# Mutations in a minibinder against a SHOCT domain-containing protein

The binder covers a largely hydrophobic surface, edged with charged side chains and exposed backbone, that draws on both ends of the target chain. The target is a SHOCT domain-containing protein from Actinomycetes, and the binder is a helical design of 63 residues. All structures and binding effects here are computed, not measured.

Target sequence: MTGFLGKWLKMPTLGERLRAQGVRDDLVRAAERTAFGRQTDRELPRLAELLTDQEVVIQLVEGRWNKKMGLFALTSRRVLFVPGGDAPYGAEVPLTEVVSVESGKAKGMGTVEVRTESSRLQVDQILGTQADTFAANTRAAMTPAGDGPAVYRDPLQELAELRALHAAGAVSDEEFAQRKIRLMDEI

Starting binder: MSEAFRRFLEELEAVSDEELGEYLSEEDRKLGRRIIKAAVKRGNPRDIDRMRRVMRELVRMSQ

Here is the predicted structure of the unmutated complex.
Amino acid sequence: MTGFLGKWLKMPTLGERLRAQGVRDDLVRAAERTAFGRQTDRELPRLAELLTDQEVVIQLVEGRWNKKMGLFALTSRRVLFVPGGDAPYGAEVPLTEVVSVESGKAKGMGTVEVRTESSRLQVDQILGTQADTFAANTRAAMTPAGDGPAVYRDPLQELAELRALHAAGAVSDEEFAQRKIRLMDEI
Amino acid sequence: MSEAFRRFLEELEAVSDEELGEYLSEEDRKLGRRIIKAAVKRGNPRDIDRMRRVMRELVRMSQ
């Protein structure tokens, strides 16, 4: 009989569920990089429906806008917020309309404020340093030939790559053991 | 936190060394225990999802 560990290991991951639903790869990859979330079951499919073929998802964070938790996304064309619950739309700002993007902290949590000439979009309750990277990536995306977005480092992806390299013989047993310990300390 | 999710975390934390041994080498059991403890400590569904991915990689490696 399969014990609890075996049952847990068989449960599909978020990425597996999203790919099985046919969700576009850029959104799946962005969702897999998002560190923490309470609820994505309705917001992710709704976000996927709002995206066009003329844009690429760059970054996704969880946050709060207008007192509702949801998903705050940066694409190559815009930032947008998809709230939880029944609301059909949250907020959207085309990158061409953005005047400034600032990150900060409120009550120990990250904030991002996107300003236009006439309005502002403020998202709070963002975990960790994700607000800073989101703001930096948004500023980079506003410049068509700029440096490109800052890449968030994901220790889980690095661990998987390390194990693949070791299995292929590209990394010695000693190097594998050393790098495994360092990456596990980052988790 | 729902009662069902709390019970899930309790069951996860209660996974024995014998059950870990069914999937992991003796060498990797300490890392497996760390992954379980991290998942329970963080206590939310997205982190459970991430820690499951980490555990799957460790299990693949031990086979």

Each candidate is built on and compared with the reference, the best design so far. Residues belong to the binder unless marked as the target's.

## Leu58Asp

Leu58, in helix 4, has no stable target contact. Carrying Leu58Asp, the binder is predicted to be greatly impaired in binding relative to the reference. It cannot be placed reliably, perhaps because charge is poorly tolerated at this nonpolar position.

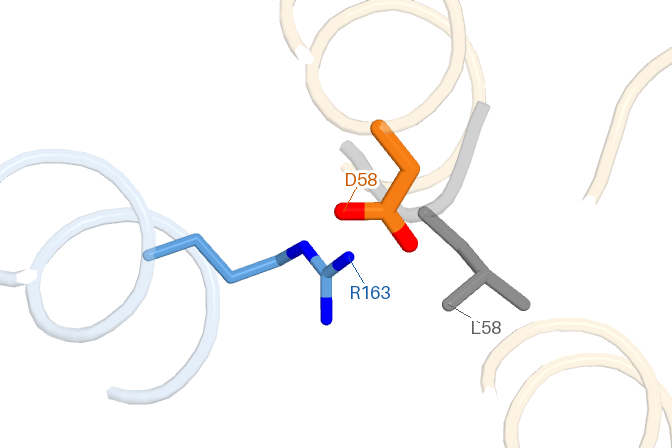
Leu58Asp near target Arg163, with the old side chain gray, the new one orange and the target blue. In every panel, a dashed line is a polar contact in that particular model; the description keeps to bonds found in a majority of the models.

## Asn44Leu and Arg56Tyr

Loop residue Asn44 grazes target Phe36 and Gly37. Arg56, in helix 4, hydrogen-bonds to the backbone of target Leu9 and Met11 and pairs with target Glu16. Together, Asn44Leu and Arg56Tyr worsen predicted binding sharply. No dependable complex emerges. Losing arginine's polar contacts is a plausible cause, though neither mutation is isolated.

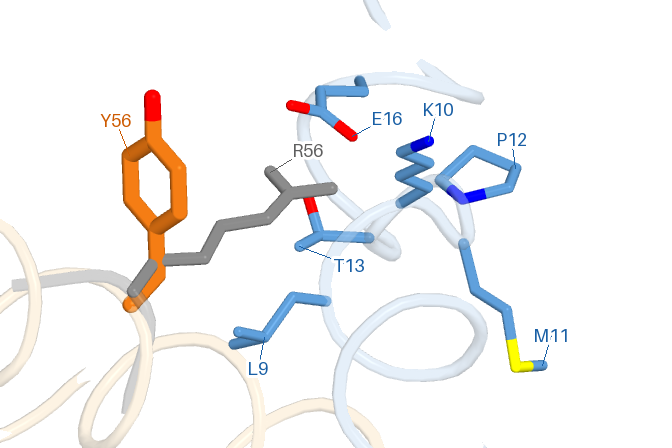
Arg56Tyr with target Leu9, Met11 and Glu16.

## Arg52Gln

Arg52, in helix 4, lies against target Trp8, Leu9 and Met11 and bonds to the backbone of target Met11 and Pro12. The predicted effect of Arg52Gln on affinity is beneficial, and this candidate becomes the reference. Glutamine hydrogen-bonds to the backbone of target Trp8 and Met11, suggesting that a shorter, neutral side chain fits better.

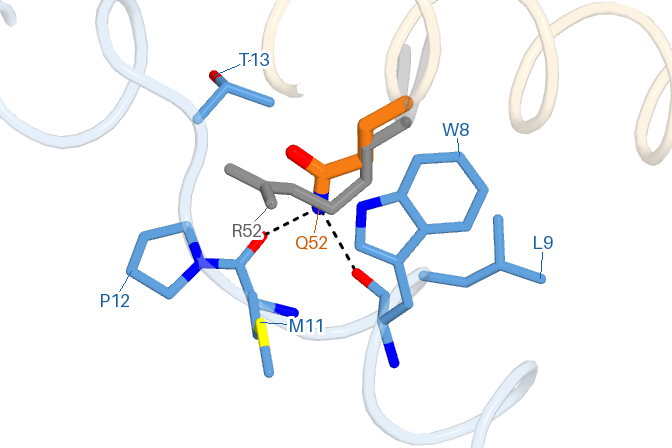
Arg52Gln with target Trp8, Met11 and Pro12.

## Ala38Lys

Ala38, in helix 3, makes no lasting target contact. With Ala38Lys, predicted binding is essentially unchanged, and the reference stands. Lysine reaches the backbone of target Met184 and Ile187, but its hydrogen bonds may only repay the cost of displacing water.

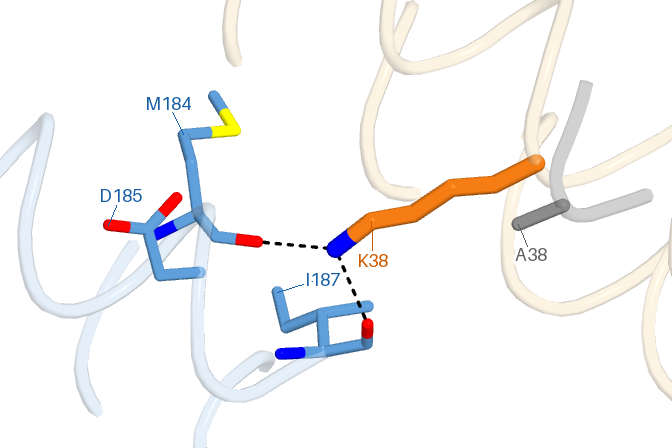
Ala38Lys with target Met184, Asp185 and Ile187.

## Phe8Tyr, Leu12Ile and Arg46Gln

In helix 1, Phe8 and Leu12 cover target Phe4 and Trp8. Arg46, in helix 4, touches target Phe36 and pairs with target Asp41. Consider Phe8Tyr, Leu12Ile and Arg46Gln, which leave predicted binding about level and are not kept. Tyr8 adds a hydrogen bond to target Trp8 while Gln46 forfeits the salt bridge, so the changes may cancel.

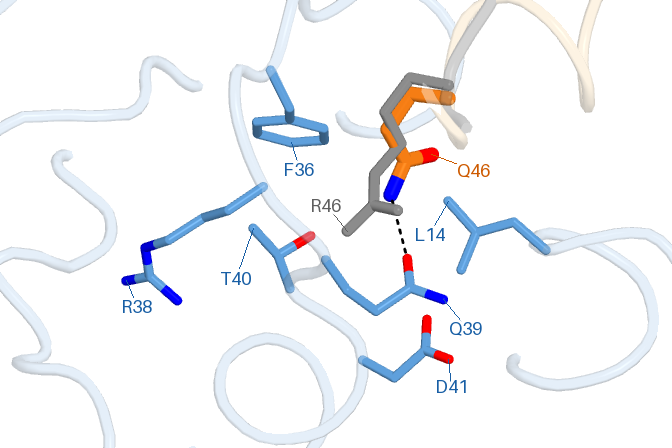
Arg46Gln with target Phe36 and Asp41.

## Asp49Ile, Met55Lys and Glu57Ile

Along helix 4, Asp49 bonds to the backbone of target Leu14, Met55 nestles against target Leu5, Trp8 and Leu9, and Glu57 pairs with target Arg163. The computed effect of Asp49Ile, Met55Lys and Glu57Ile on affinity is severely detrimental. The binding geometry becomes uncertain. Charge in a hydrophobic patch and lost polar contacts could both contribute.

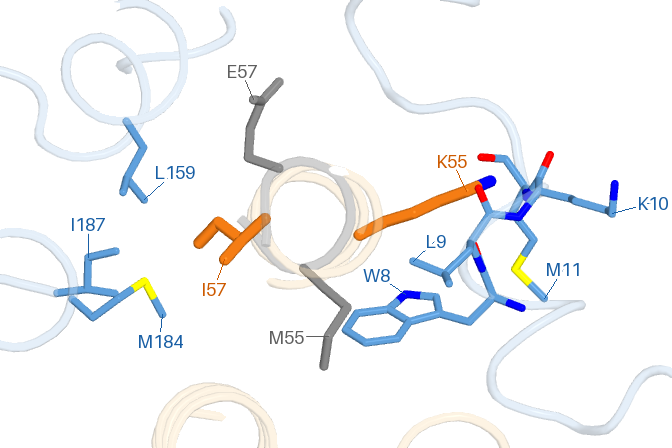
Met55Lys and Glu57Ile, laid onto the earlier design's pose, with target Trp8, Leu9 and Leu159.

## Arg53Asn

Arg53, in helix 4, contacts target Thr13 and Leu156 and bonds to the backbone of target Glu32. Carrying Arg53Asn, the binder is expected to bind less well than the reference. Asparagine retains only target Leu156, probably lacking the reach for the others.

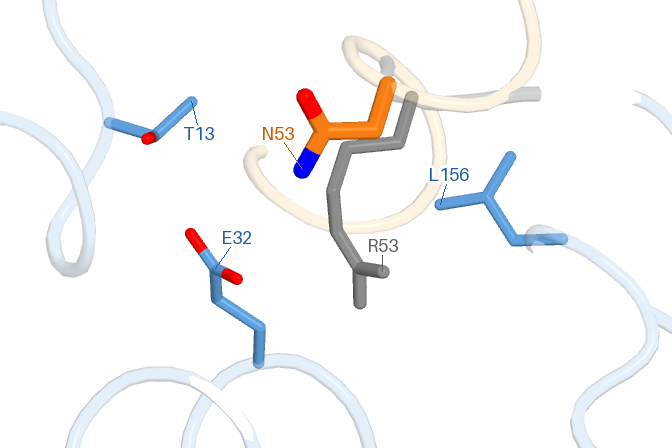
Arg53Asn with target Thr13, Glu32 and Leu156.

## Glu19Arg, Leu31Val and Val54Glu

Glu19, in helix 2, hydrogen-bonds to the backbone of target Phe4, Leu5 and Gly6. Leu31, in helix 3, touches target Met184, and Val54, in helix 4, meets target Leu156, Met184 and Ile187. Glu19Arg, Leu31Val and Val54Glu together worsen modelled binding greatly. Val31 keeps its contact, but Arg19 loses the backbone bonds and Glu54 retains only target Ile187. Arginine probably suits the start of a target helix poorly, as glutamate does a nonpolar patch.

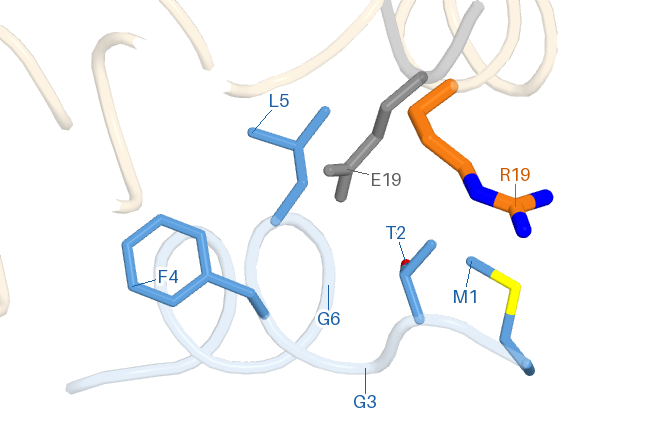
Glu19Arg with target Phe4, Leu5 and Gly6.

## Gln52Met, Arg56Leu and Met61Glu

Gln52 and Arg56 bond to target backbone, while Met61, further along helix 4, rests among target Leu159, Arg163, Phe176 and Lys180. The expected effect of Gln52Met, Arg56Leu and Met61Glu on affinity is strongly detrimental. No reliable arrangement is found, plausibly because hydrogen bonding and nonpolar packing suffer together.

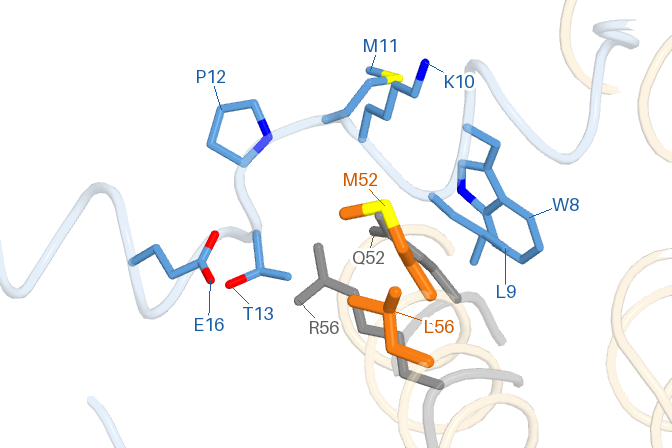
Gln52Met and Arg56Leu with target Trp8, Met11 and Glu16.

## Leu31Tyr

Leu31 leans on target Met184. Carrying Leu31Tyr, the binder is about unchanged in predicted binding, so leucine stays. Tyrosine touches the same methionine, and its ring apparently finds nothing more to engage.

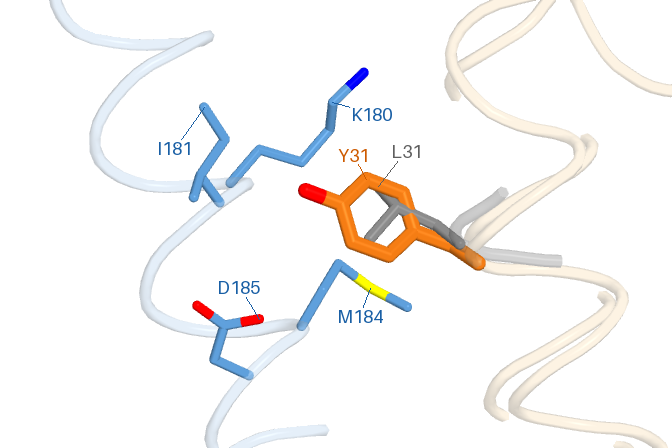
Leu31Tyr with target Lys180 and Met184.

## Ile48His and Arg53His

In helix 4, Ile48 touches target Trp8, and Arg53 spans target Thr13, Glu32 and Leu156. Consider Ile48His with Arg53His, a pair that worsens predicted binding. His48 hydrogen-bonds to target Trp8, but His53 only skims the target. Lost reach at position 53 would fit the asparagine result, although His48 may contribute.

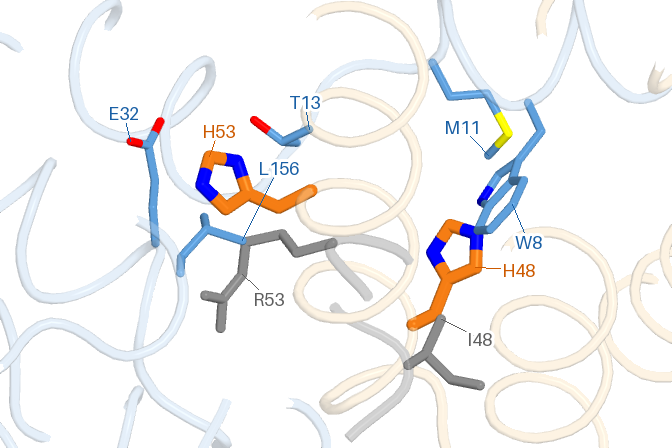
Arg53His and Ile48His with target Trp8, Glu32 and Leu156.

## Arg53Leu and Glu57Ala

Arg53 bonds to the backbone of target Glu32, and Glu57 meets target Ala160 and Arg163. The modelled effect of Arg53Leu and Glu57Ala on affinity is detrimental. Leucine still touches target Thr13 and Glu32, but the hydrogen bond and the Glu57 salt bridge disappear, suggesting that packing alone cannot replace them.

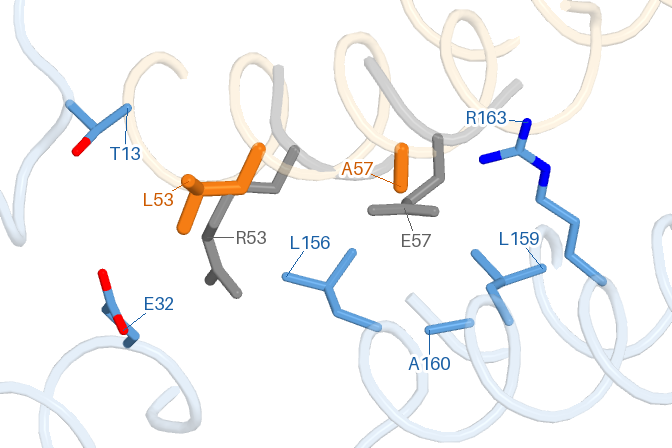
Arg53Leu and Glu57Ala with target Glu32, Ala160 and Arg163.

## Val15Ile, Ile35Val and Ala38Lys

Loop residue Val15 contacts target Phe4 and Leu5. In helix 3, Ile35 touches target Met184 and Ala38 has no steady partner. Carrying Val15Ile, Ile35Val and Ala38Lys, the binder is improved in predicted binding and becomes the reference. Ile15 keeps the same partners, Val35 draws back from target Met184, and Lys38 bonds to that residue's backbone. Since Ala38Lys alone is neutral, the gain probably involves the other mutations, perhaps through fuller packing by Ile15.

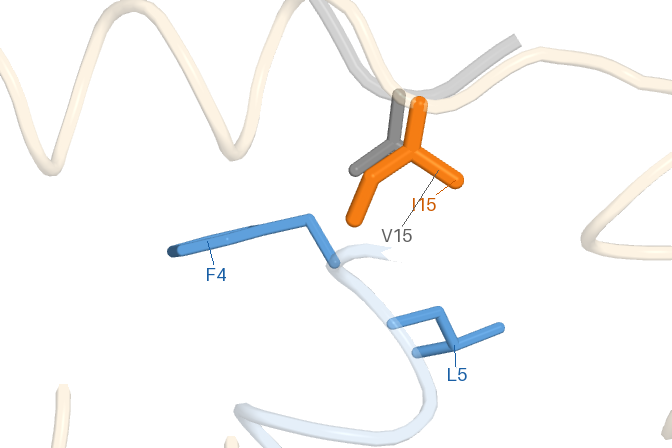
Val15Ile with target Phe4 and Leu5.

## Leu31Val, Lys38Leu and Arg56Leu

Leu31 touches target Lys180 and Met184, Lys38 bonds to the latter's backbone, and Arg56 engages target Leu9, Met11 and Glu16. Together, Leu31Val, Lys38Leu and Arg56Leu worsen computed binding severely. Some packing survives, but neither leucine side chain can form hydrogen bonds or a salt bridge, a likely source of the loss.

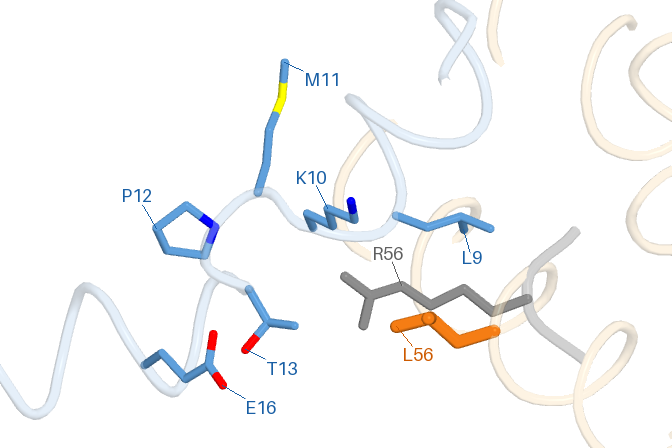
Arg56Leu with target Leu9, Met11 and Glu16.

## Asp49Met

Asp49 hydrogen-bonds to the backbone of target Leu14. The predicted effect of Asp49Met on affinity is detrimental. Methionine lies against target Leu14 and Arg17, which apparently does not compensate for the lost bond.

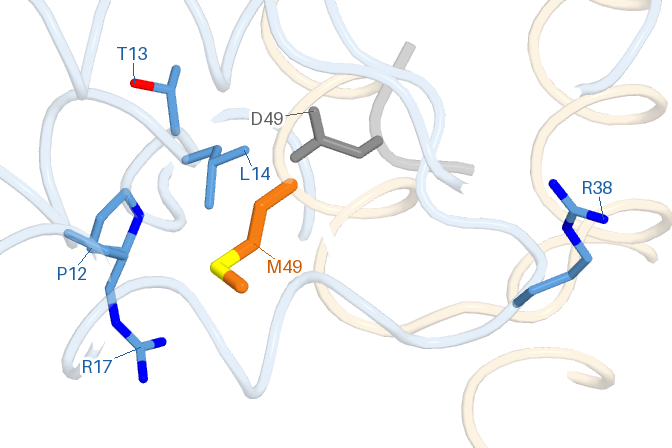
Asp49Met with target Leu14 and Arg17.

## Phe5Leu and Met51Gln

Phe5, in helix 1, has no persistent target contact, and Met51, in helix 4, touches target Trp8. With Phe5Leu and Met51Gln, predicted binding is improved, and this candidate becomes the reference. Leu5 remains unengaged and Gln51 merely brushes target Trp8 and Ile187, which does not explain the gain. New hydrogen bonds from Arg46 to target Thr34 and from Arg50 to target Glu32 suggest an indirect effect.

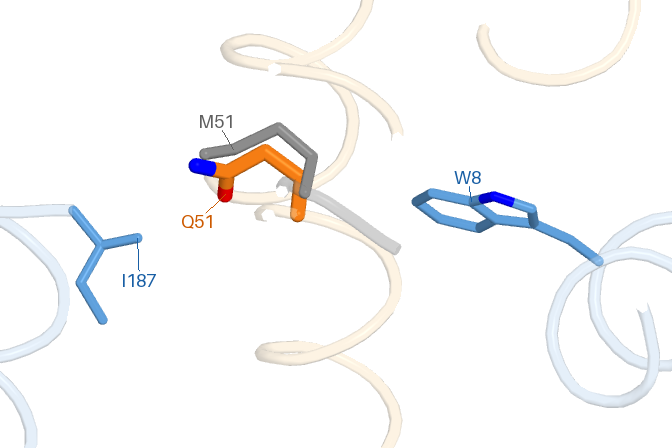
Met51Gln with target Trp8 and Ile187.

## Glu11Lys and Arg42Ala

Glu11, in helix 1, rests on target Phe4, and Arg42, in helix 3, bonds to the backbone of target Ile187. Consider Glu11Lys and Arg42Ala, which together weaken predicted binding. Lys11 preserves its contact while Ala42 has none, so the missing bond may matter, though the charge reversal cannot be excluded.

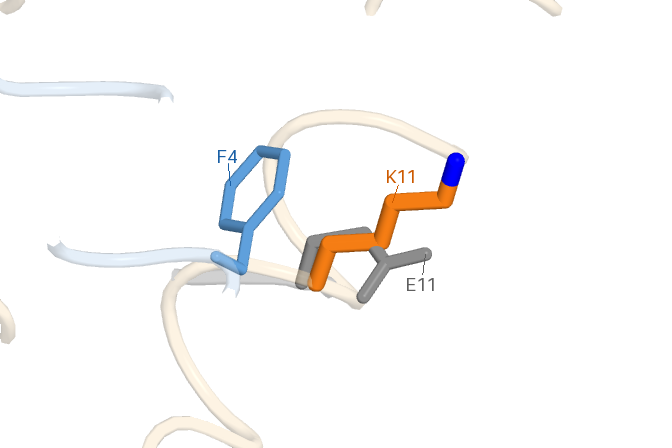
Glu11Lys with target Phe4.

## Leu58Val and Met61Leu

Leu58 now touches target Met184, and Met61 sits among target Leu159, Arg163, Phe176 and Lys180. The expected effect of Leu58Val and Met61Leu on affinity is strongly detrimental. Both replacements keep these partners, so their contacts offer little explanation. Altered shape or valine's lower helix propensity may be responsible.

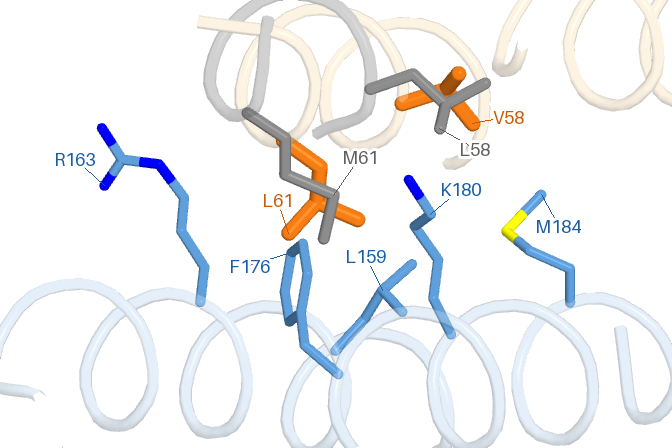
Met61Leu and Leu58Val with target Leu159, Phe176 and Met184.

## The design with Phe5Leu, Val15Ile, Ile35Val, Ala38Lys, Met51Gln and Arg52Gln

The best design carries these six mutations. It is predicted to bind far better than the starting binder, with a confidently modelled interface.

Final binder: MSEALRRFLEELEAISDEELGEYLSEEDRKLGRRVIKKAVKRGNPRDIDRQQRVMRELVRMSQ

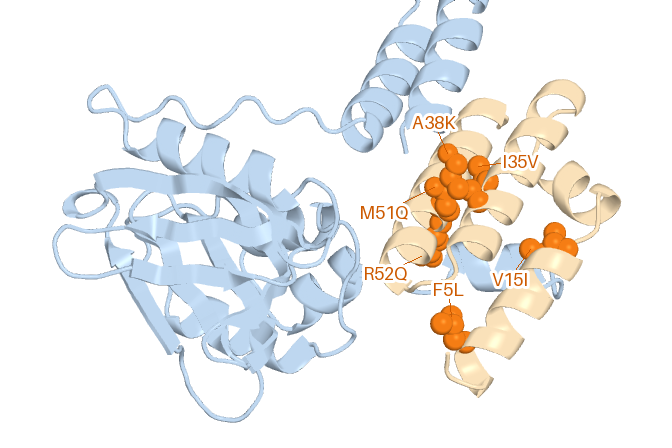
The final complex, with the target pale blue, the binder pale orange and the mutated side chains as orange spheres.

The predictions favor hydrophobic cover for target Phe4, Leu5, Trp8 and Leu9, supplied by Phe8, Leu12, Ile15, Leu20, Tyr23 and Met55. They also favor nonpolar Val54, Leu58 and Met61 against the target's C-terminal region, where even conservative changes can be costly.

Around these patches, the preferred side chains hydrogen-bond to target backbone: acidic at positions 19 and 49, glutamine at 52, and arginine at 42 and 56. Position 53 appears to need arginine's reach, and Glu57 complements target Arg163. Although much of the evidence comes from combined mutations, the predictions argue against placing charge at 54, 55, 58 or 61, reversing the charge at 19, or trading backbone hydrogen bonds for nonpolar bulk.